Scientist: The target is a harmonin-like protein from Schistocerca, and this sequence may be one domain of it: MRCVVQVDVVLLMDAADRRFGFSVAGGQDDGASARVDHVQPGSPADKADLEVGDEILEVNGRSLEDASHTEVISHIHQCIRSRTICLRVKRRSGNRLGE
The starting design is an antibody Fv, VH and VL: VH: QVQLQQSGAELVKPGASVKLSCKASGYTFTSYHIYWVKQRPGQGLEWIGEIATYKGKTNFNEKFKSKATLTVDKSSSTAYMQLSSLTSEDSAVYYCTRFDIDFYWGQGTLVTVSA VL: DIQMTQSPASLSVSVGETVTITCRASENIDDLLAWYQQKQGKSPQLLVYAADILEDGVPSRFSGSGSGTQYSLKINSLQSEDFGSYYCQHFPSGQWTFGGGTKLEIK

Co-folded model of the target and the binder:
Amino acid sequence: MRCVVQVDVVLLMDAADRRFGFSVAGGQDDGASARVDHVQPGSPADKADLEVGDEILEVNGRSLEDASHTEVISHIHQCIRSRTICLRVKRRSGNRLGE
Amino acid sequence: QVQLQQSGAELVKPGASVKLSCKASGYTFTSYHIYWVKQRPGQGLEWIGEIATYKGKTNFNEKFKSKATLTVDKSSSTAYMQLSSLTSEDSAVYYCTRFDIDFYWGQGTLVTVSA
Amino acid sequence: DIQMTQSPASLSVSVGETVTITCRASENIDDLLAWYQQKQGKSPQLLVYAADILEDGVPSRFSGSGSGTQYSLKINSLQSEDFGSYYCQHFPSGQWTFGGGTKLEIK
Repeated sequence: MRCVVQVDVVLLMDAADRRFGFSVAGGQDDGASARVDHVQPGSPADKADLEVGDEILEVNGRSLEDASHTEVISHIHQCIRSRTICLRVKRRSGNRLGE
Repeated sequence: QVQLQQSGAELVKPGASVKLSCKASGYTFTSYHIYWVKQRPGQGLEWIGEIATYKGKTNFNEKFKSKATLTVDKSSSTAYMQLSSLTSEDSAVYYCTRFDIDFYWGQGTLVTVSA
Repeated sequence: DIQMTQSPASLSVSVGETVTITCRASENIDDLLAWYQQKQGKSPQLLVYAADILEDGVPSRFSGSGSGTQYSLKINSLQSEDFGSYYCQHFPSGQWTFGGGTKLEIK
């Protein structure tokens, strides 16, 4: 049995960063929730402890419940010039004994 | 690294069909959409459509709905575009792309429609 | 459908000149705009994304600017390798639109 938690993960790009450093798979049009697929080592995402497999529920308070894959990507791209993004994620704990 | 390797040039006759391929490597193919773009010689870029590679759902530029068919083969990590009822207007270079947080383009496939 | 009007369609200039290419959107596109360079016979190469973020390996003489409906690509001190075609791209969910392109030729 796995624990499921919801957390806010804030990513901050400094002047040298060009990306937040994570990839997103899925969306409503794939029949699967949007989720973190890759986290680049040393990136804002890595530094903020975003994890592969995190399901992305919101981008800056905006729900992704009905968002297609390309809508999710667009919401993330809109945040790059502000250099800050807040993700609300649903995470399954890998540390739970008895899985 | 992420690569999109497209099939070789095609010389085809008017009225025929052609099926172009785009083989992906360096990532989990079913986690991302594949997009297709047309460029006629000496002209600009046109978006044809996209395919959700996991379930095969497609979304088309209305101009291309009756011209192009998009499919995938998940086992070979390959996306396909079939162009039907070819005319000289279909002579172009066709690109596949993976567009998400990062932008990846295939090298393009030249299709020449000649009598 | 959003229309992207790119200008000029072509430009004949000399090495060392400064060039500005513009894209105007029919409505606000929220910085969802990229710039590409295309050399003859090659696929498009990303120069700028999110309106003003320069891609890795792109020389600093290139810069993107703008917001809302008006966007520009500027090339300072043009070099011989900068001749080719340039395109803007709006990439909203569900539909892409490219500018008509700008052919940059040596004078």
Everything here is computed, structures and outcomes alike: a structure prediction model's view of the interface decides each result, and no assay has measured any of it.

Scientist: First round: VH F103→N, in the CDR-H3 loop, with positions counted straight along each chain. F103 rests against target H77. How does the mutation look for binding?

Colleague: Poor; binding is predicted to deteriorate, so the starting design remains the current lead. N103 has no lasting contact with the target. VH Y32, Y54 and I101 pick up new contacts, but VL D30 lets go of target Q78, and VL E55 and D56 let go of target R18. The likely reason is that a small polar amide is a weak substitute for an aromatic ring beside H77.

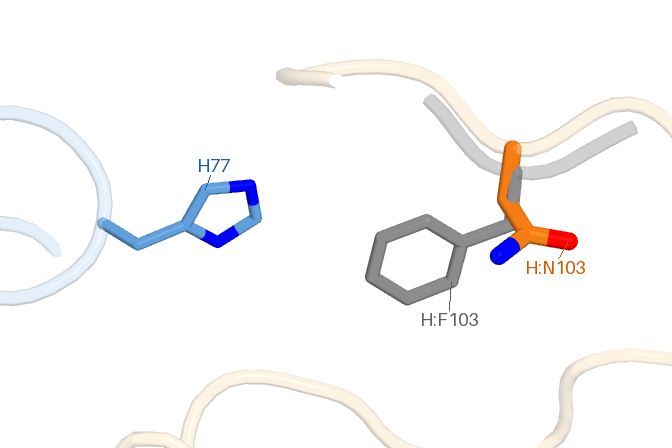
VH F103→N near target H77, with the old side chain in gray, the new one in orange and the target's residues in blue. Only one of the repeated predictions is pictured each time, with dashes for its possible hydrogen bonds; the text goes by what most predictions agree on, which may be fewer bonds.

Scientist: Next round, two VL mutations together: L32→I in CDR-L1 and D52→T in CDR-L2. L32 sits against target S74, H77 and Q78, while D52 forms a salt bridge with target R81. What change in predicted affinity results?

Colleague: Predicted affinity holds steady, and the current lead stays. I32 keeps only Q78, and T52 loses R81 altogether. VL D31 still pairs with R81, which may be why losing one of two negative charges there costs so little.

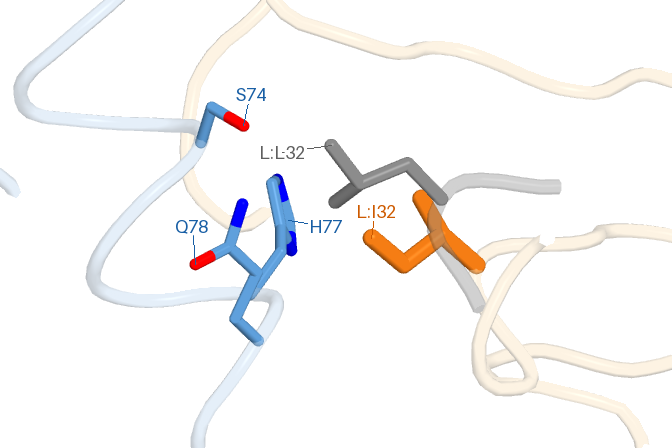
VL L32→I beside target S74, H77 and Q78.

Scientist: Now a triple: VH D100→P and F103→S in CDR-H3, with VL F91→L in CDR-L3. D100 touches target I73, and its backbone hydrogen-bonds to target H77. F103 and F91 both lean on H77. Beneficial, detrimental or neutral?

Colleague: Detrimental, and by a wide margin in the predictions; the lead is unchanged. The model can't place this variant reliably, so there are no new contacts to interpret. Proline's restricted backbone may suit position 100 badly, and two aromatic rings vanish from around H77, but the round can't divide the blame.

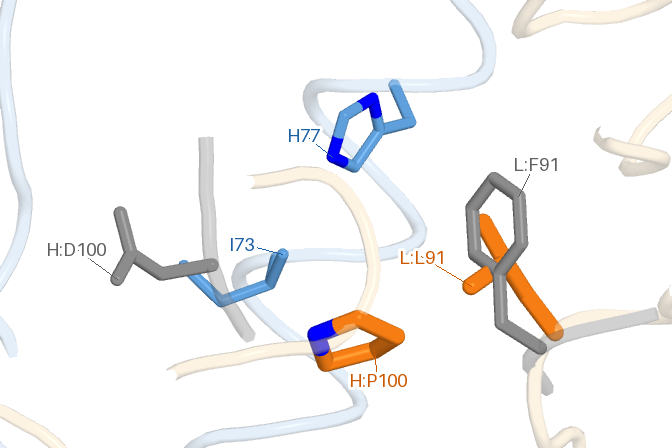
VL F91→L and VH D100→P laid onto the earlier design's pose, with target I73 and H77.

Scientist: Next, VH A52→K in CDR-H2. A52 only grazes target D29 and D30, both acidic. How does that look for binding?

Colleague: Unfavorable: binding is expected to weaken, and the lead stays put. K52 does form a salt bridge with D29. Meanwhile VH Y32 loses its packing against target D37, and VH K55 loses target G31. Perhaps the long side chain disturbs its neighbors more than the new charge pair repays.

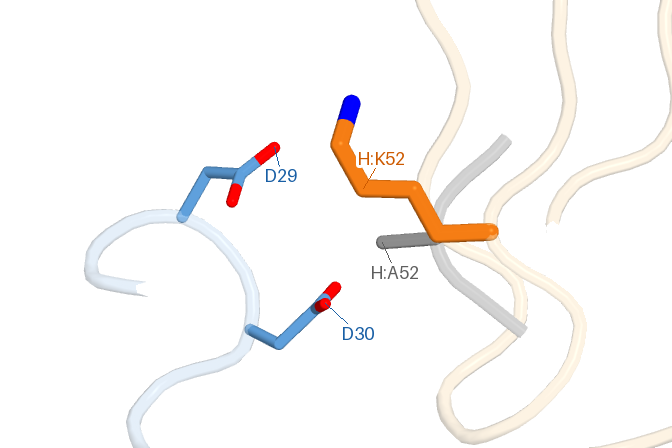
VH A52→K beside target D29 and D30.

Scientist: Staying in CDR-H2, VH K55→N. K55 lies against target D30 and G31. What happens to predicted affinity?

Colleague: Predicted affinity rises, and this design becomes the current lead. N55's side chain hydrogen-bonds to the backbone of D29 and D30 and still rests on D30. VL E55 and D56 lose contacts with target R18, yet the balance is favorable. A short polar side chain probably suits this exposed backbone better than a long lysine that had no salt bridge here.

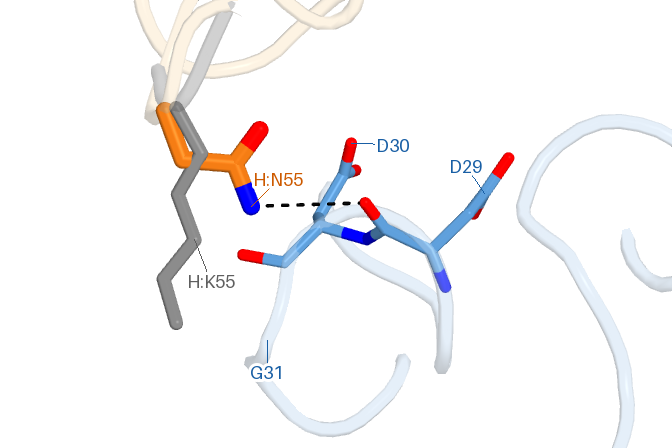
VH K55→N with target D29, D30 and G31.

Scientist: On that lead, three VH mutations: Y35→G in CDR-H1, plus D100→E and I101→R in CDR-H3. Y35 hydrogen-bonds to target T70. D100 touches I73 and bonds through its backbone to H77. I101 sits against target I76, with a backbone hydrogen bond to target R19. Which label fits?

Colleague: Detrimental, with a large predicted loss, so the K55→N design remains the lead. The model finds no dependable placement, and the new contacts are unknown. One plausible problem is that I101→R puts a positive charge where a greasy residue met I76, close to the positive R19. The other two changes could matter just as much.

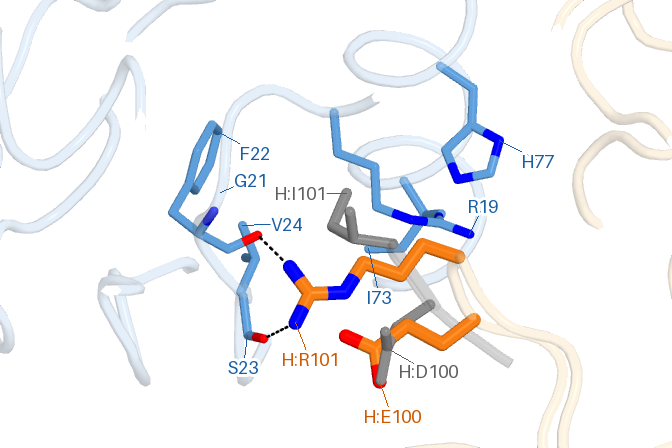
VH I101→R and D100→E, with target R19, G21, F22, S23, V24, I73 and H77.

Scientist: Another triple: VH F103→L, with VL D31→A and L32→S in CDR-L1. F103 sits against H77, D31 has a salt bridge with R81, and L32 covers S74, H77 and Q78. How does it look?

Colleague: Poor; binding is predicted to deteriorate, and the lead doesn't move. L103 has no lasting target contact, A31 touches R81 without the charge pair, and S32 just brushes Q78. Lost aromatic, charged and greasy contacts all fit the result, but nothing here separates them.

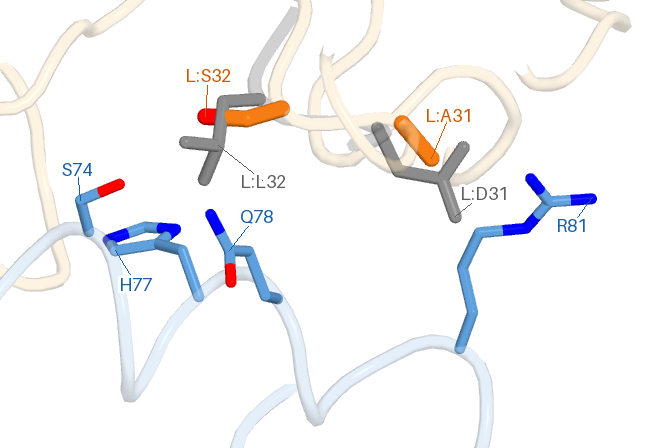
VL L32→S and D31→A, with target S74, H77, Q78 and R81.

Scientist: Back to CDR-H2, VH N55→T. N55 hydrogen-bonds to the backbone of D29 and D30 and rests on D30. What is the change in predicted affinity?

Colleague: Predicted affinity holds steady, so N55 stays in the lead. T55 keeps the bond to D29's backbone and the contact with D30, but drops the bond to D30's backbone. Both are small and polar, which is probably what counts at this position.

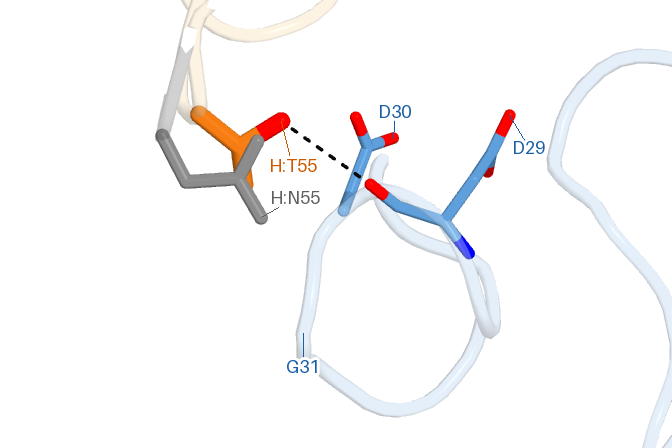
VH N55→T with target D29, D30 and G31.

Scientist: Three more together: VH D102→H and F103→Y in CDR-H3, and VL A51→Y in CDR-L2. D102 has a salt bridge with R19, F103 meets H77, and A51 only skims R81. Beneficial, detrimental or neutral?

Colleague: Detrimental, by prediction, and the lead holds. Yet there are gains: Y103 hydrogen-bonds to H77, and Y51 both bonds to and packs against R81. H102 still touches R19 but without the salt bridge, and the backbone bond from D100 to H77 is gone. Losing the negative charge opposite R19 is a reasonable suspect, though unproven in a triple.

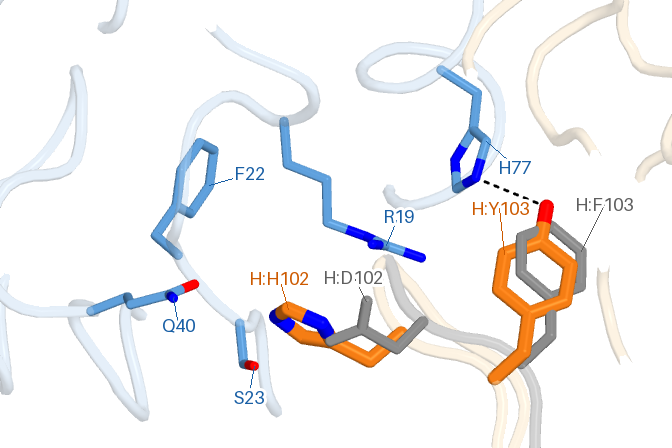
VH D102→H and F103→Y, with target R19, F22, S23, Q40 and H77.

Scientist: VL L32→I again, this time alone. L32 touches S74, H77 and Q78. How does it look for binding?

Colleague: Unremarkable, with predicted binding unchanged; L32 stays in the lead. I32 keeps S74 and Q78 but gives up H77. The two side chains are similar in size and greasiness, which probably explains the tie. It also suggests that D52→T did little harm in the earlier pair.

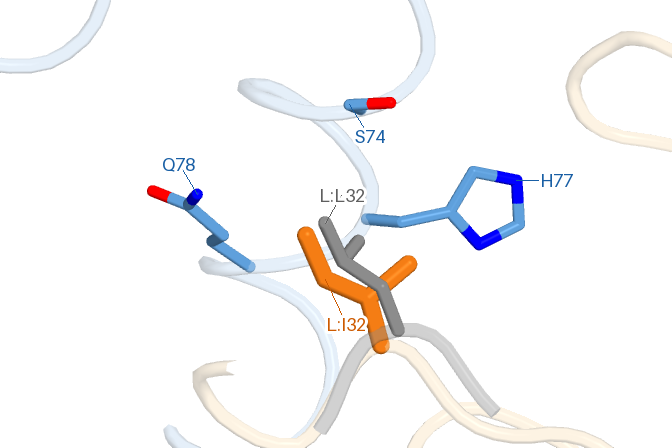
VL L32→I alone, beside target S74, H77 and Q78.

Scientist: Now VH E50→Y in CDR-H2 with VL L32→F. E50 hydrogen-bonds to T70 but sits near D29, another negative charge. L32 has the same three contacts as before. What happens to predicted affinity?

Colleague: Predicted affinity falls steeply, and the lead is kept. The model settles on no reliable placement. Both mutations bring in bulky aromatics, so crowding is possible, but the contacts can't confirm it or say which one matters.

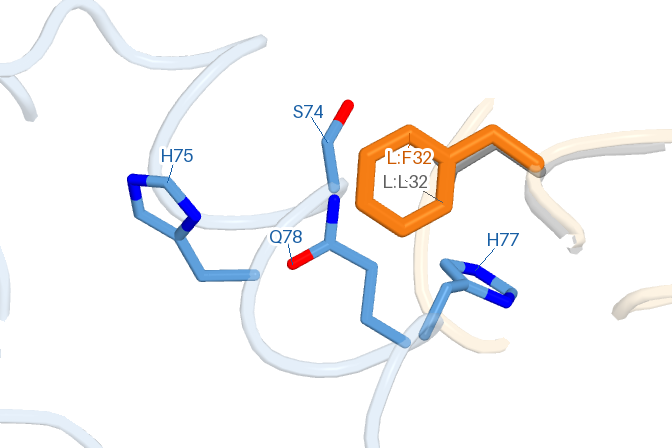
VL L32→F laid onto the earlier design's pose, with target S74, H75, H77 and Q78.

Scientist: Next, VH I101→L in CDR-H3 with VL I53→N in CDR-L2. I101 sits against I76 and bonds through its backbone to R19; I53 touches R18 and I80. Which label?

Colleague: Beneficial, in the predictions, and this pair joins the current lead. L101 keeps the backbone bond and now reaches F22, I73 and I76. N53's side chain hydrogen-bonds to the backbone of R18 while still resting on I80. Wider greasy contact and a new polar bond both make sense as causes, but the two mutations can't be credited separately.

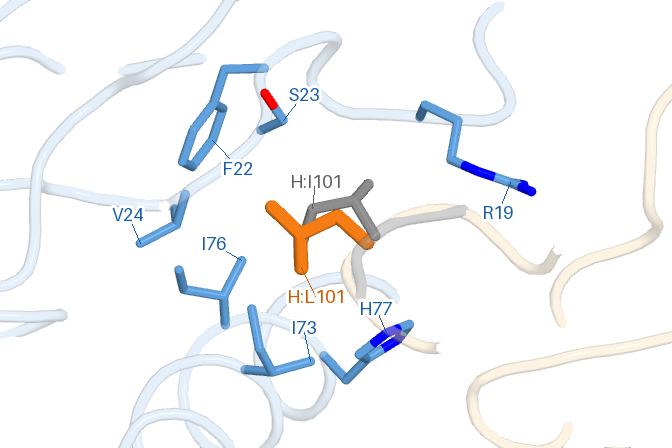
VH I101→L, with target R19, F22, S23, V24, I73, I76 and H77.

Scientist: In CDR-L1, VL D30→R and D31→Y. D30 sits on Q78, and D31 has its salt bridge with R81. How does this pair look?

Colleague: Poor; binding is expected to weaken, and the lead stands. R30 ends up near target R62, positive beside positive. Y31 still touches R81 but no longer pairs with its charge. VL N53 and G66 also lose their hydrogen bonds to R18 and R81. Swapping negative charge for positive or neutral probably suits this basic edge badly.

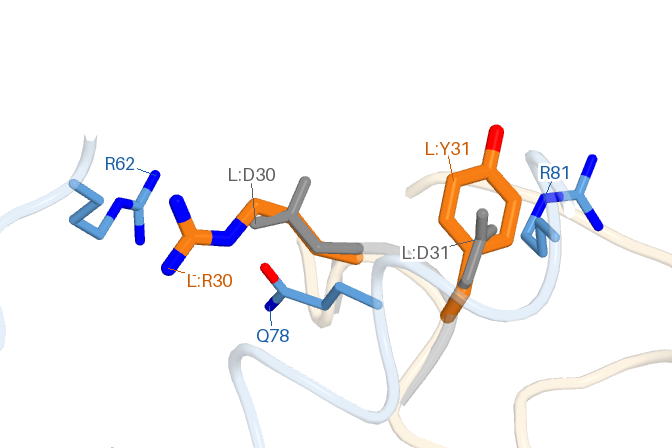
VL D31→Y and D30→R, with target R62, Q78 and R81.

Scientist: VL S93→G, in CDR-L3. S93 rests on target T70 and E71. What change in predicted affinity follows?

Colleague: Predicted affinity holds steady, and S93 is retained. G93 only skims that surface, while the backbone of VL F91 gains a hydrogen bond to S74. The serine's small side chain seems to contribute little.

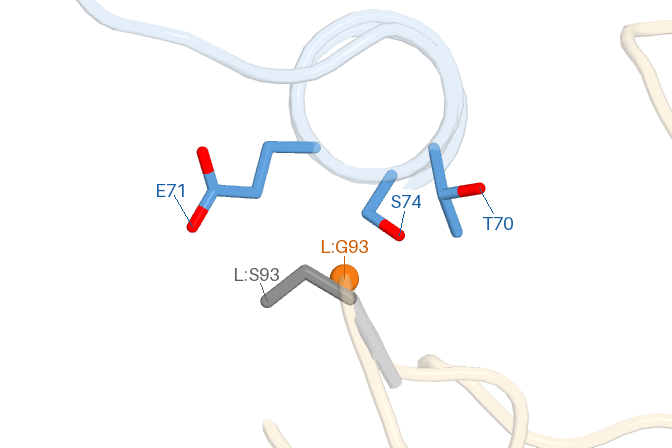
VL S93→G, with target T70, E71 and S74.

Scientist: Two VH mutations next: Y32→T in CDR-H1 and D100→Y in CDR-H3. Y32 hydrogen-bonds to target S23 and D37 and rests on S23. D100 touches I73, with its backbone bonded to H77. Beneficial, detrimental or neutral?

Colleague: Detrimental, with a large predicted drop, and the lead is untouched. No trustworthy placement emerges. Threonine is too small to replace all of tyrosine's surface, and tyrosine is far bulkier than aspartate, but either change could be the main problem.

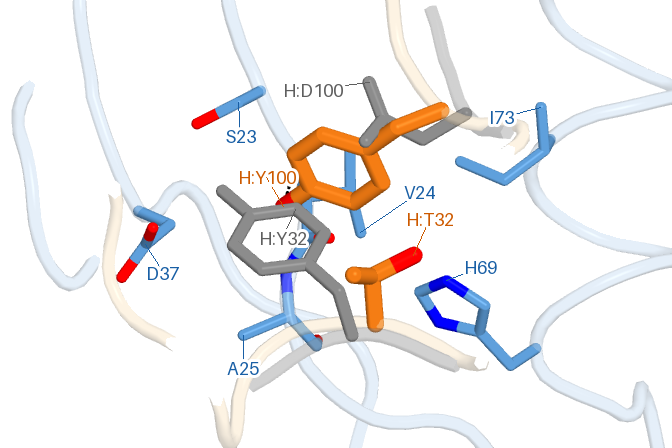
VH D100→Y and Y32→T, with target S23, V24, A25, D37, H69 and I73.

Scientist: VH Y54→R in CDR-H2. Y54 only brushes D30. How does it look for binding?

Colleague: Promising: binding is predicted to improve, and R54 enters the current lead. Its side chain hydrogen-bonds to the backbone of D30 and G31 and packs against D30 and A32. A long, positive side chain likely suits this acidic corner better than a tyrosine that hardly used it.

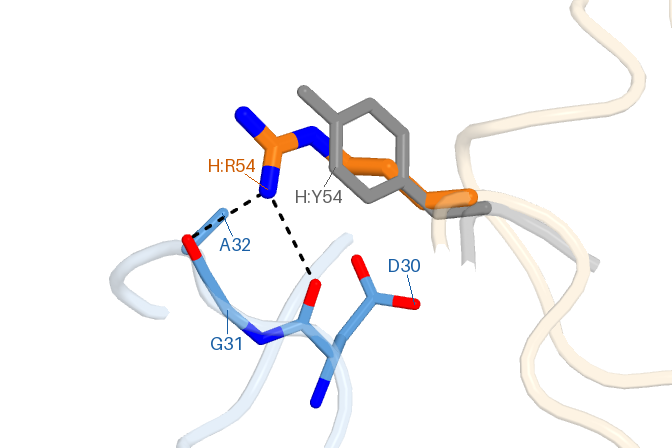
VH Y54→R, with target D30, G31 and A32.

Scientist: Two positions along, VH A52→H. A52 still only grazes D29 and D30. What happens to predicted affinity?

Colleague: Predicted affinity falls, so A52 stays. H52 packs against D29 and hydrogen-bonds to D30, but Y32 loses its packing on D37 and Y35 its bond to T70. The Y32 loss also appeared with lysine, so a larger side chain at 52 may be upsetting the neighbors.

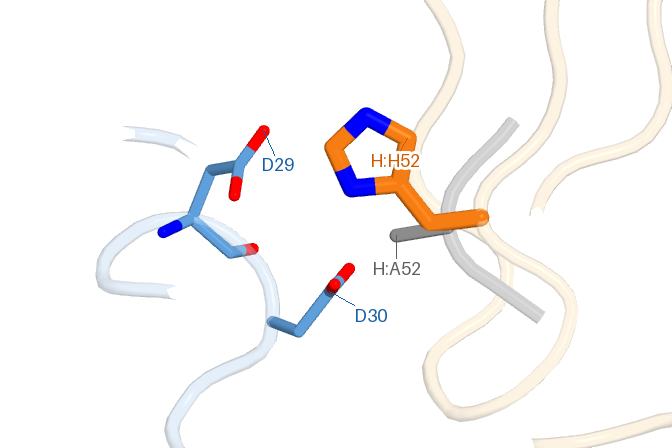
VH A52→H beside target D29 and D30.

Scientist: And a triple: VH S31→N in CDR-H1, VL D30→E in CDR-L1 and VL G94→L in CDR-L3. S31 and G94 make only glancing contacts, S31 around A25 and D37, G94 with T70. D30 sits on Q78. Which label?

Colleague: Beneficial, as predicted, and all three mutations enter the lead. N31 packs on A25 and hydrogen-bonds to R35 and D37, E30 hydrogen-bonds to Q78, and L94 covers T70. VL P92 also gains I73 and S74, while Y35 loses T70. Larger side chains probably use this surface more fully, but the credit is shared.

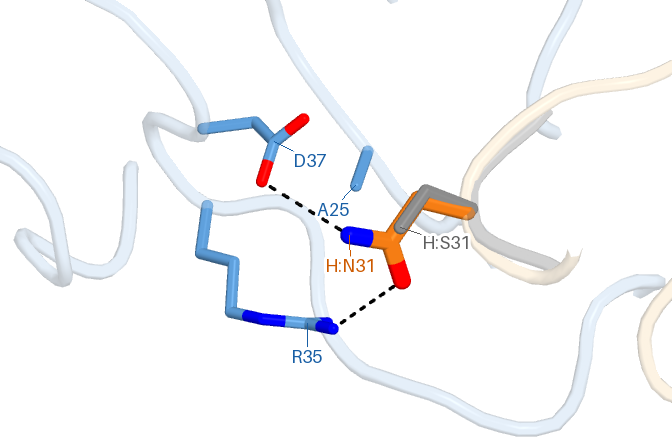
VH S31→N, with target A25, R35 and D37.

Scientist: So where does the design end up?

Colleague: That last lead is the best overall, predicted to be far better than the start, with a confident modelled interface: VH: QVQLQQSGAELVKPGASVKLSCKASGYTFTNYHIYWVKQRPGQGLEWIGEIATRNGKTNFNEKFKSKATLTVDKSSSTAYMQLSSLTSEDSAVYYCTRFDLDFYWGQGTLVTVSA VL: DIQMTQSPASLSVSVGETVTITCRASENIEDLLAWYQQKQGKSPQLLVYAADNLEDGVPSRFSGSGSGTQYSLKINSLQSEDFGSYYCQHFPSLQWTFGGGTKLEIK

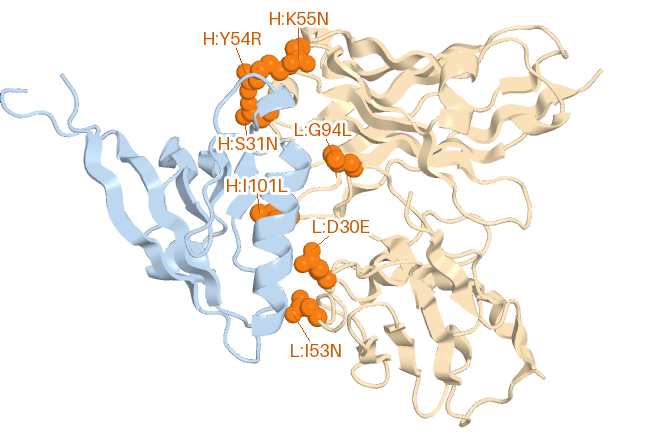
The whole final complex, target in pale blue and binder in pale orange, with side chains that differ from the start as orange spheres.

Scientist: What does this target want from a binder?

Colleague: The predictions favor a greasy, aromatic center with charges matched around it. VH F103 belongs against H77: every replacement tried scores no gain, and N alone is enough to weaken the prediction. VH L101 suits the F22, I73 and I76 patch, and VL 32 accepts leucine or isoleucine.

Scientist: And around that center?

Colleague: Negative charge facing the basic residues: VH D102 toward R19, VL D31 and D52 toward R81, VL E55 toward R19. D52 looks the most expendable. At the acidic corner, VH 54 favors arginine and VH 55 a small polar residue, N or T, that bonds to backbone. VH N31, VL N53, E30 and L94 look useful, but each arrived in a combination.

Scientist: What should be avoided?

Colleague: Anything large at VH 52, where both K and H lower predicted binding despite new contacts with D29. Be wary of changing VH Y32, Y35, E50 or D100: every round that does so is predicted to be far worse, though always with other mutations alongside. The same caution covers positive charge at VL 30. And a new contact isn't a gain in itself if its neighbors lose theirs.